# Designing a nanobody against KhpA

The target is the RNA-binding protein KhpA from Myxococcia.

Target sequence: MNELVKTIVASIVDAPTEVRTFVVESGSTIVIELTVARDDIGKVIGRQGSMARSLRTILSNAATKLQRRSVLQIIE

Starting nanobody, numbered sequentially along the chain: QVQLVESGGGLVRPGGSLRLSCAASGSISSLFMVGWYRQAPGKQRELVARIISDGSKHYADSVKGRFTISRDNAKNAVYLQMNSLKPEDTAVYYCNAIDDSDDGTSYWGQGTQVTVSS

All structures and binding outcomes here are predicted, not measured.

## CDR1, CDR3 and the target's strands

Round 1 makes the change D102->E in the nanobody's CDR3, and predicted affinity is about the same. Aspartate only grazes the target's R69, and the longer glutamate grazes R69 and S70 without forming a salt bridge. The starting sequence remains the working design.

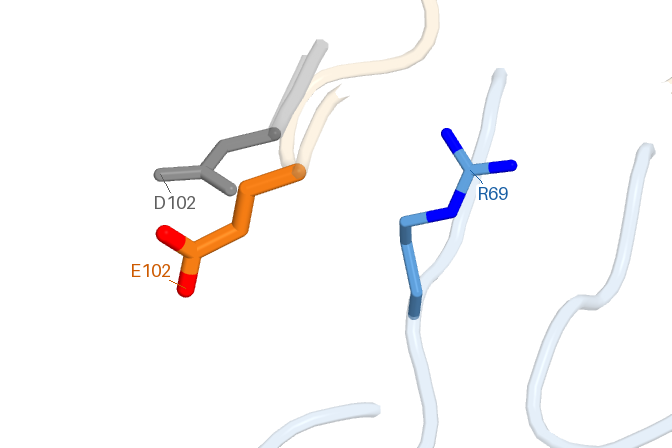
D102->E beside R69, with the old side chain gray, the new one orange and the target's residue blue. Only one of the repeated predictions is pictured each time, with dashes for its possible hydrogen bonds; the text counts only contacts that most of the models share.

Round 2 tries F32->Y/D102->A/S106->T, which is expected to hurt. In the working design, F32 of CDR1 rests against the target's S26, T29 and V31, while S106 of CDR3 hydrogen-bonds to the target's Q73. The variant cannot be placed reliably, and no single change can be blamed.

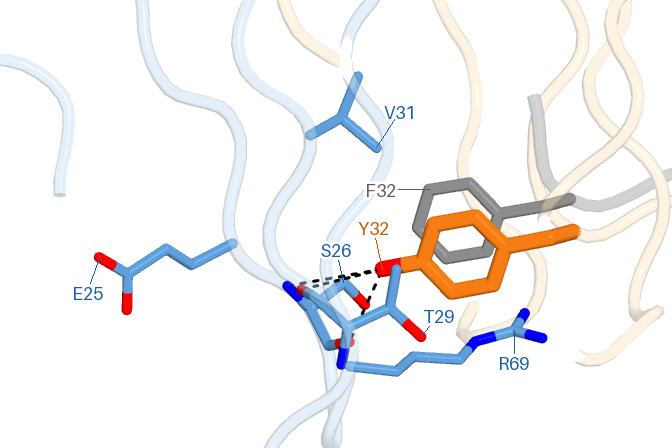
F32->Y among the target's E25, S26, T29, V31 and R69.

Round 3 combines F32->D/N96->P/D103->W, and predicted affinity is lower. Aspartate puts a charge where the ring lay, proline removes the amide that bonds to the target's Q73, and tryptophan adds bulk near the target's V71. Any of these could explain why the model finds no convincing complex.

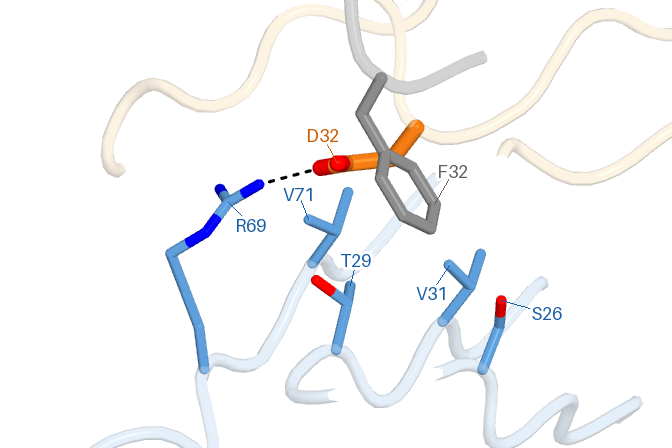
F32->D with the target's S26, T29, V31, R69 and V71.

Round 4 tests F32->H alone, and it is predicted to be harmful. Histidine keeps a flat ring but is smaller and more polar, and the binding mode becomes uncertain. A ring by itself seems insufficient against the target's T29 and V31.

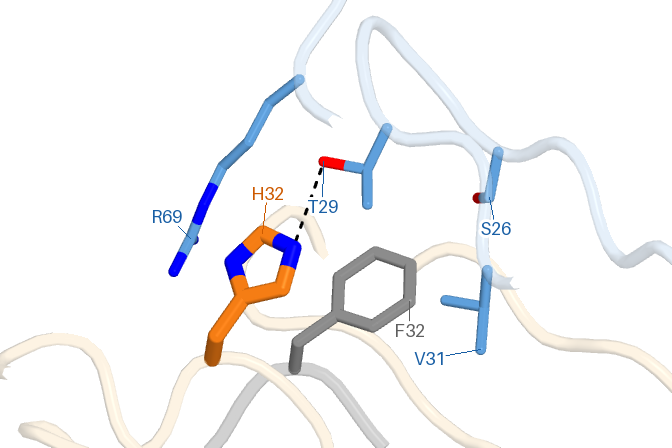
F32->H beside the target's S26, T29, V31 and R69.

In round 5, F32->S/N96->Y/S101->Q makes the nanobody less likely to bind, by the model. It gives up both the F32 ring and the N96 amide. S101 bonds to the target's R69 through backbone, so its side chain may matter less, but there is no dependable structure to check.

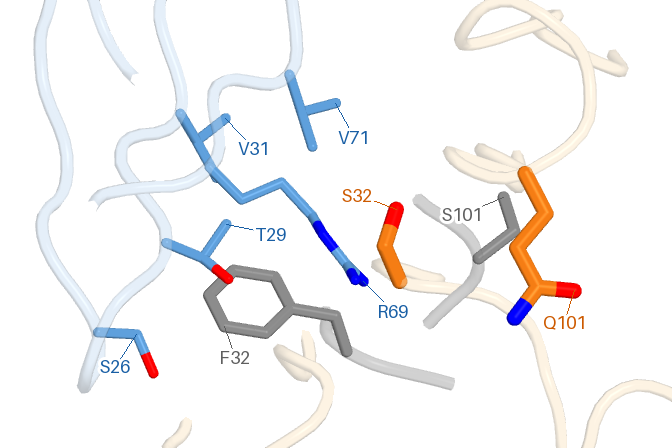
F32->S/S101->Q with the target's S26, T29, V31, R69 and V71.

Round 6 alters CDR3 with I98->L/D103->M/G104->I, and predicted affinity falls. I98 normally lies against the target's V31 and V71, with D103 and G104 at the margin. The variant has no settled placement: leucine's different branching may fit the valines poorly, or the loop may need glycine's flexibility.

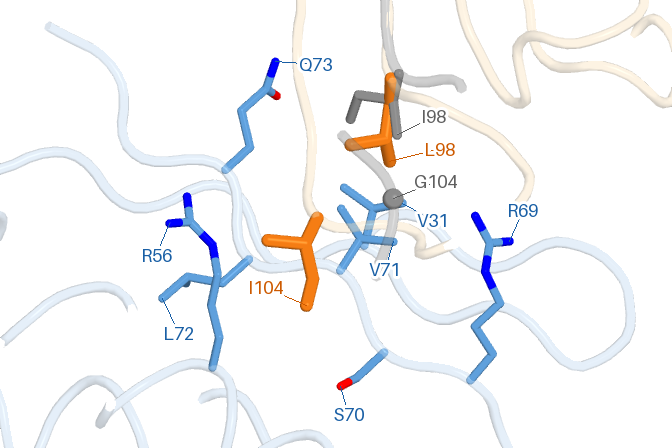
I98->L/G104->I laid onto the earlier pose, near the target's V31, R69, V71 and Q73.

Round 7 makes S106->Q, which is predicted to be harmless. Glutamine keeps the hydrogen bond to the target's Q73 and adds some packing against it. The extra contact brings no evident gain, so the working design retains serine.

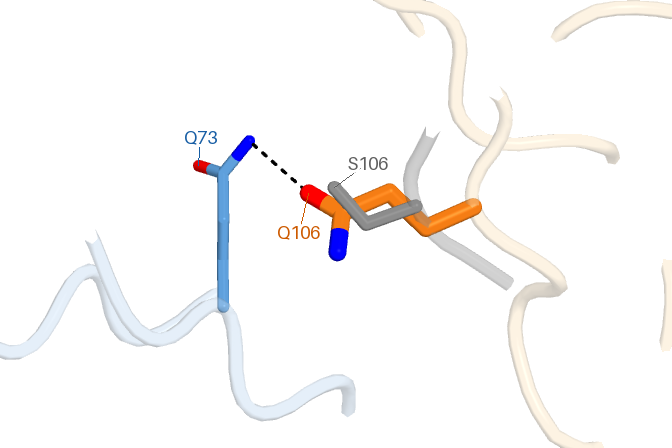
S106->Q beside the target's Q73.

Round 8 tries N96->K, a change expected to hurt. A short, neutral partner for the target's Q73 becomes long and positively charged, and the model no longer docks the nanobody with confidence. The site may need asparagine's compact hydrogen-bonding geometry.

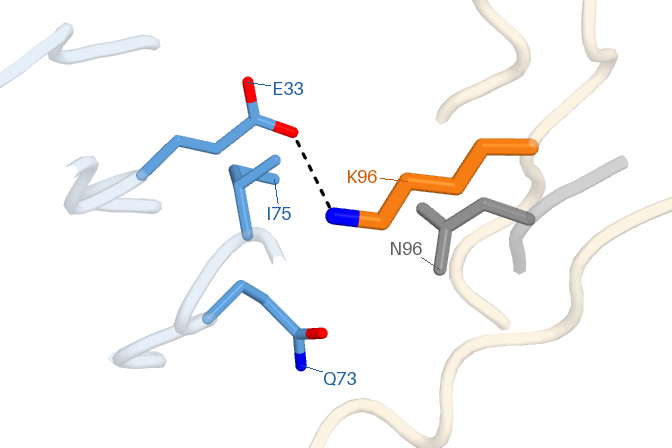
N96->K with the target's E33, Q73 and I75.

Round 9 isolates F32->S, and predicted affinity is lower. No reliable complex emerges. Together with the histidine result, this suggests that the patch formed by the target's S26, T29 and V31 favors a large nonpolar partner.

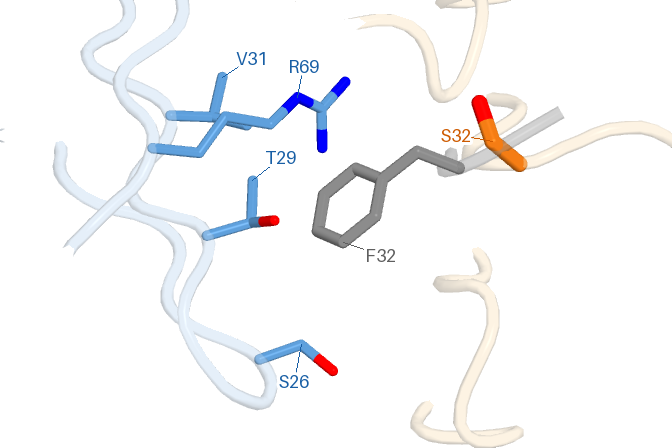
F32->S laid onto the earlier pose, with the target's S26, T29, V31 and R69.

## CDR2 and the middle of CDR3

Round 10 makes K57->T in CDR2, leaving predicted affinity essentially unchanged. Neither side chain holds a steady contact with the target. Framework residue Q44 gains a contact with the target's A37, but the change is not carried forward.

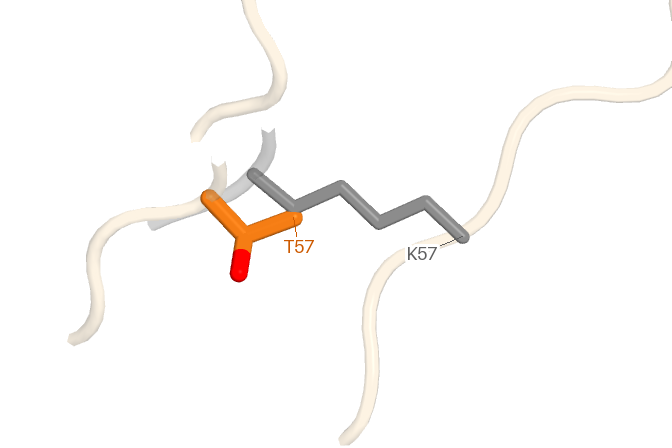
K57->T, with no target residue near enough to draw.

Round 11 tests D102->A, and it is predicted to be harmless. Alanine skims the target's R69 just as aspartate does, so the charge appears dispensable. This points to the other two changes as the likelier trouble in round 2. The working design stays as it is.

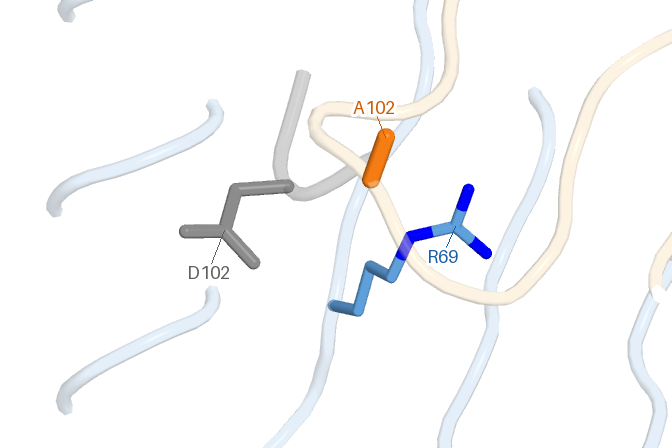
D102->A beside the target's R69.

Round 12 combines R50->L/I52->Q/D102->F, and predicted affinity is higher. Previously, R50 formed a salt bridge with the target's E33 and lay against its F22 and V24, while I52 also touched V24. Now the nanobody shifts. L50 only brushes the target's V31, but Q52 hydrogen-bonds to the target's T29 and to both the side chain and backbone of S26.

F102 reaches a target helix, lying against S60 and N61 with a backbone hydrogen bond to S60. In CDR1, F32 trades the target's S26 and V31 for R69, and M33 moves from the target's V24 to T29 and V31. The new contacts plausibly outweigh the lost salt bridge, though no one change can take the credit. All three enter the working design.

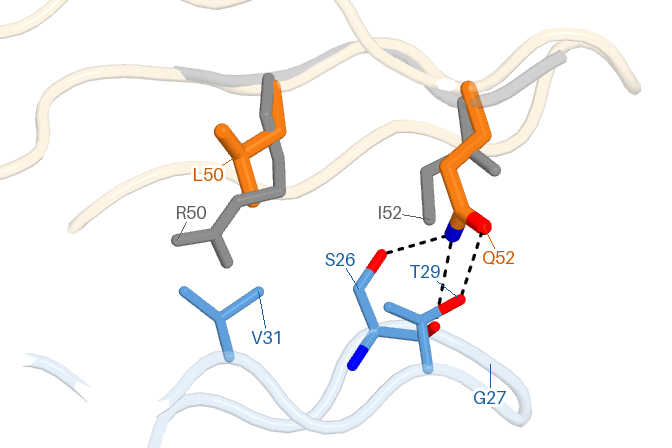
R50->L/I52->Q near the target's S26, G27, T29 and V31, with the old binder laid onto the new pose.

## CDR3 between the target's R69 and helix

Round 13 tries N96->D/D100->L/S106->T, and predicted affinity is far lower. Leucine cannot keep the salt bridge from D100 to the target's R69, and the other changes alter two partners of the target's Q73. The variant lacks a trustworthy placement, and these effects cannot be separated.

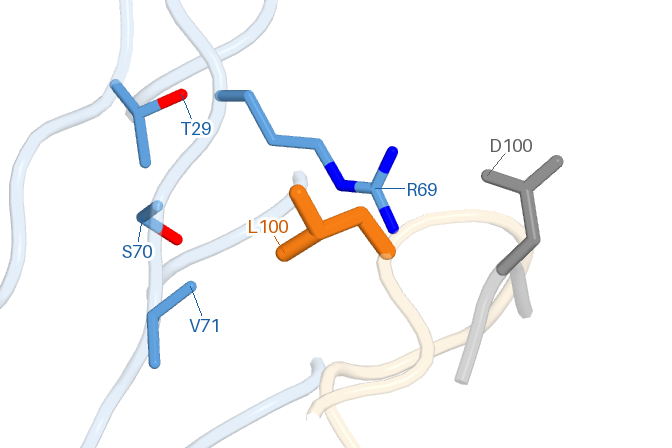
D100->L laid onto the earlier pose, with the target's T29, R69, S70 and V71.

Round 14 makes D100->G alone, which is predicted to be very harmful. The salt bridge with the target's R69 dwindles to a faint contact, and the nanobody shifts. F32 and M33 lose the target's R69 and T29 respectively, while L47 and H58 settle against the target's F22. The charge pair appears to hold the binding orientation in place.

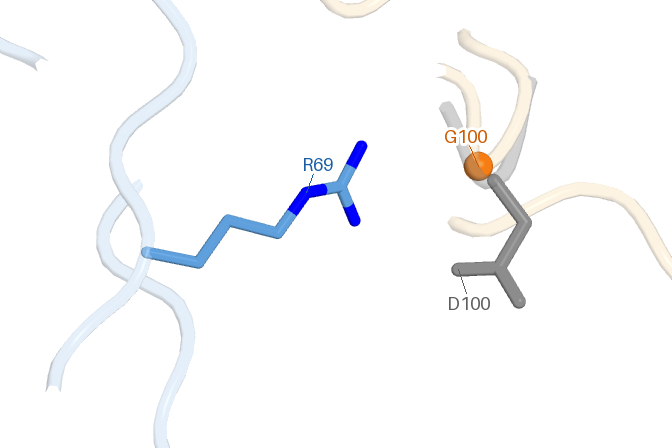
D100->G beside the target's R69, with the old binder laid onto the new pose.

In round 15, F32->Y/D99->E/F102->M makes binding much less likely, by the model. Tyrosine adds a hydroxyl where F32 meets the target's T29, R69 and V71. Glutamate lengthens a residue with a backbone bond to that same R69, and methionine replaces the ring against the helix. With no credible complex to inspect, the cause remains open.

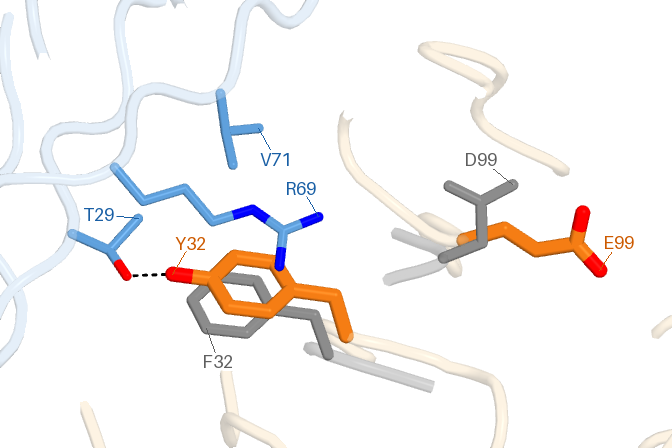
F32->Y/D99->E with the target's T29, R69 and V71.

Round 16 makes T105->N in CDR3, which is predicted to be helpful. Neither residue touches the target consistently, so the contacts do not explain the gain. N105 joins the working design.

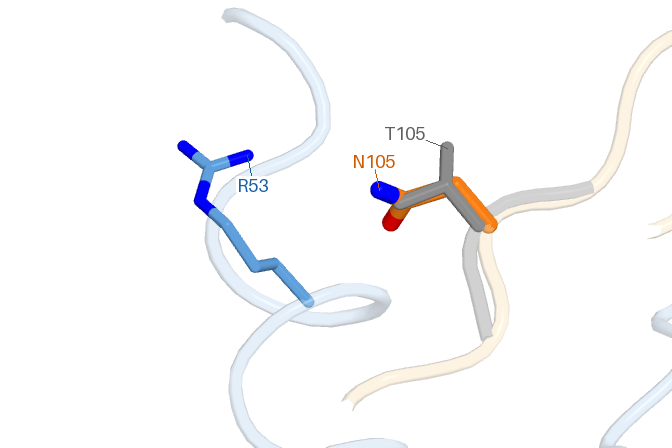
T105->N with the target's R53.

Round 17 tests D100->W, and predicted affinity drops sharply. Tryptophan makes only glancing contact with the target's R69, so bulk apparently cannot replace charge. Helix contacts suffer too: F102 loses its bond to the target's S60 and its contact with N61, and D103 loses its bond to the target's T57.

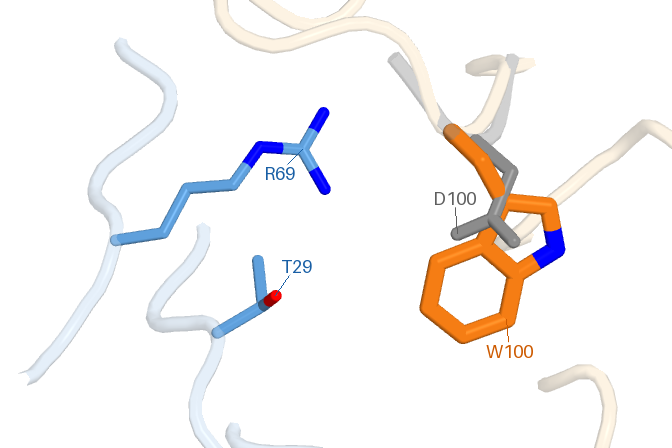
D100->W near the target's T29 and R69, with the old binder laid onto the new pose.

Round 18 combines M33->V/S56->G/D100->Q, which is expected to hurt badly. In the working design, M33 rests on the target's V31 and S56 lightly touches the target's S26. The variant's placement is uncertain. Loss of the D100 charge fits every other replacement there, although the accompanying changes may contribute.

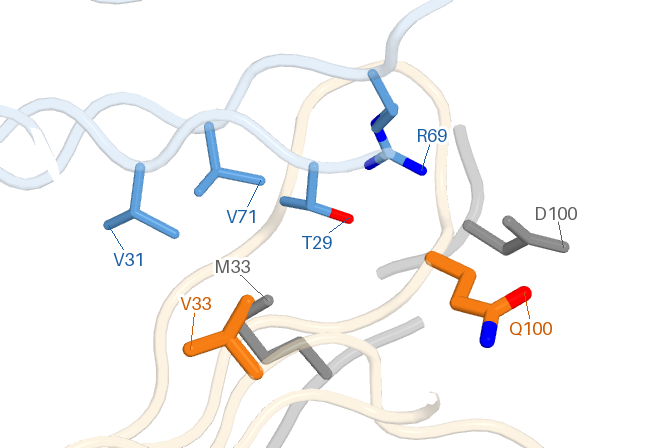
M33->V/D100->Q with the target's T29, V31, R69 and V71.

Round 19 makes D103->E, and predicted affinity is higher. Aspartate lay against the target's T57 and hydrogen-bonded to it, whereas glutamate lightly touches the target's R53, R56, T57 and S60. D99 also loses its backbone bond to the target's R69. The longer acid may benefit from the two helix arginines, but no salt bridge appears, so this explanation is tentative. The change is kept.

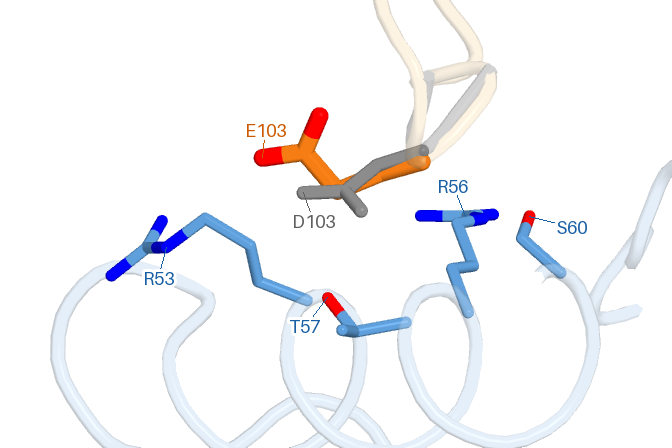
D103->E with the target's R53, R56, T57 and S60.

## The interface as a whole

The best design carries R50->L/I52->Q/D102->F/D103->E/T105->N. Its predicted affinity is far higher than that of the starting nanobody, and its interface is modelled with confidence.

Final sequence: QVQLVESGGGLVRPGGSLRLSCAASGSISSLFMVGWYRQAPGKQRELVALIQSDGSKHYADSVKGRFTISRDNAKNAVYLQMNSLKPEDTAVYYCNAIDDSFEGNSYWGQGTQVTVSS

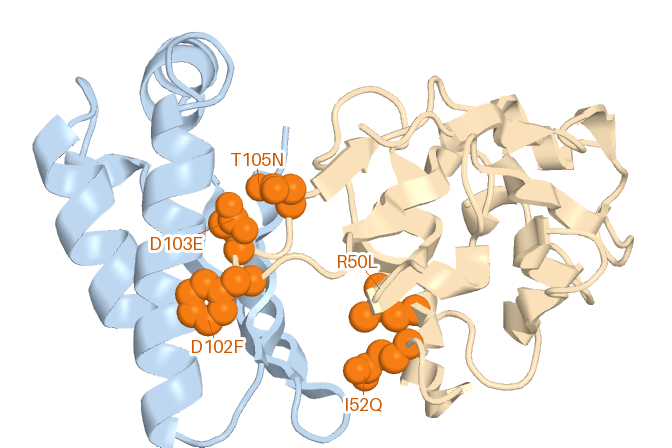
The final complex, with the target pale blue, the nanobody pale orange and the changed side chains as orange spheres.

The predictions most clearly favor three nanobody residues: an acidic D100 paired with the target's R69, a nonpolar F32 ring against the target's T29, R69 and V71, and a compact N96 amide bonded to the target's Q73. Around them, hydrophobic M33 and I98 cover the target's strand valines, while Y37 and S106 supply further hydrogen bonds to its Q73. Framework residues Q39 and R45 bond to the backbone of the target's E76.

As a group, the predictions also favor leucine at 50, a polar Q52 facing the target's S26 and T29, and an aromatic F102 against the helix. E103 and N105 are each expected to help, for less certain reasons. The changes to avoid are removing the negative charge at 100, putting a smaller polar residue at 32, and introducing lysine at 96.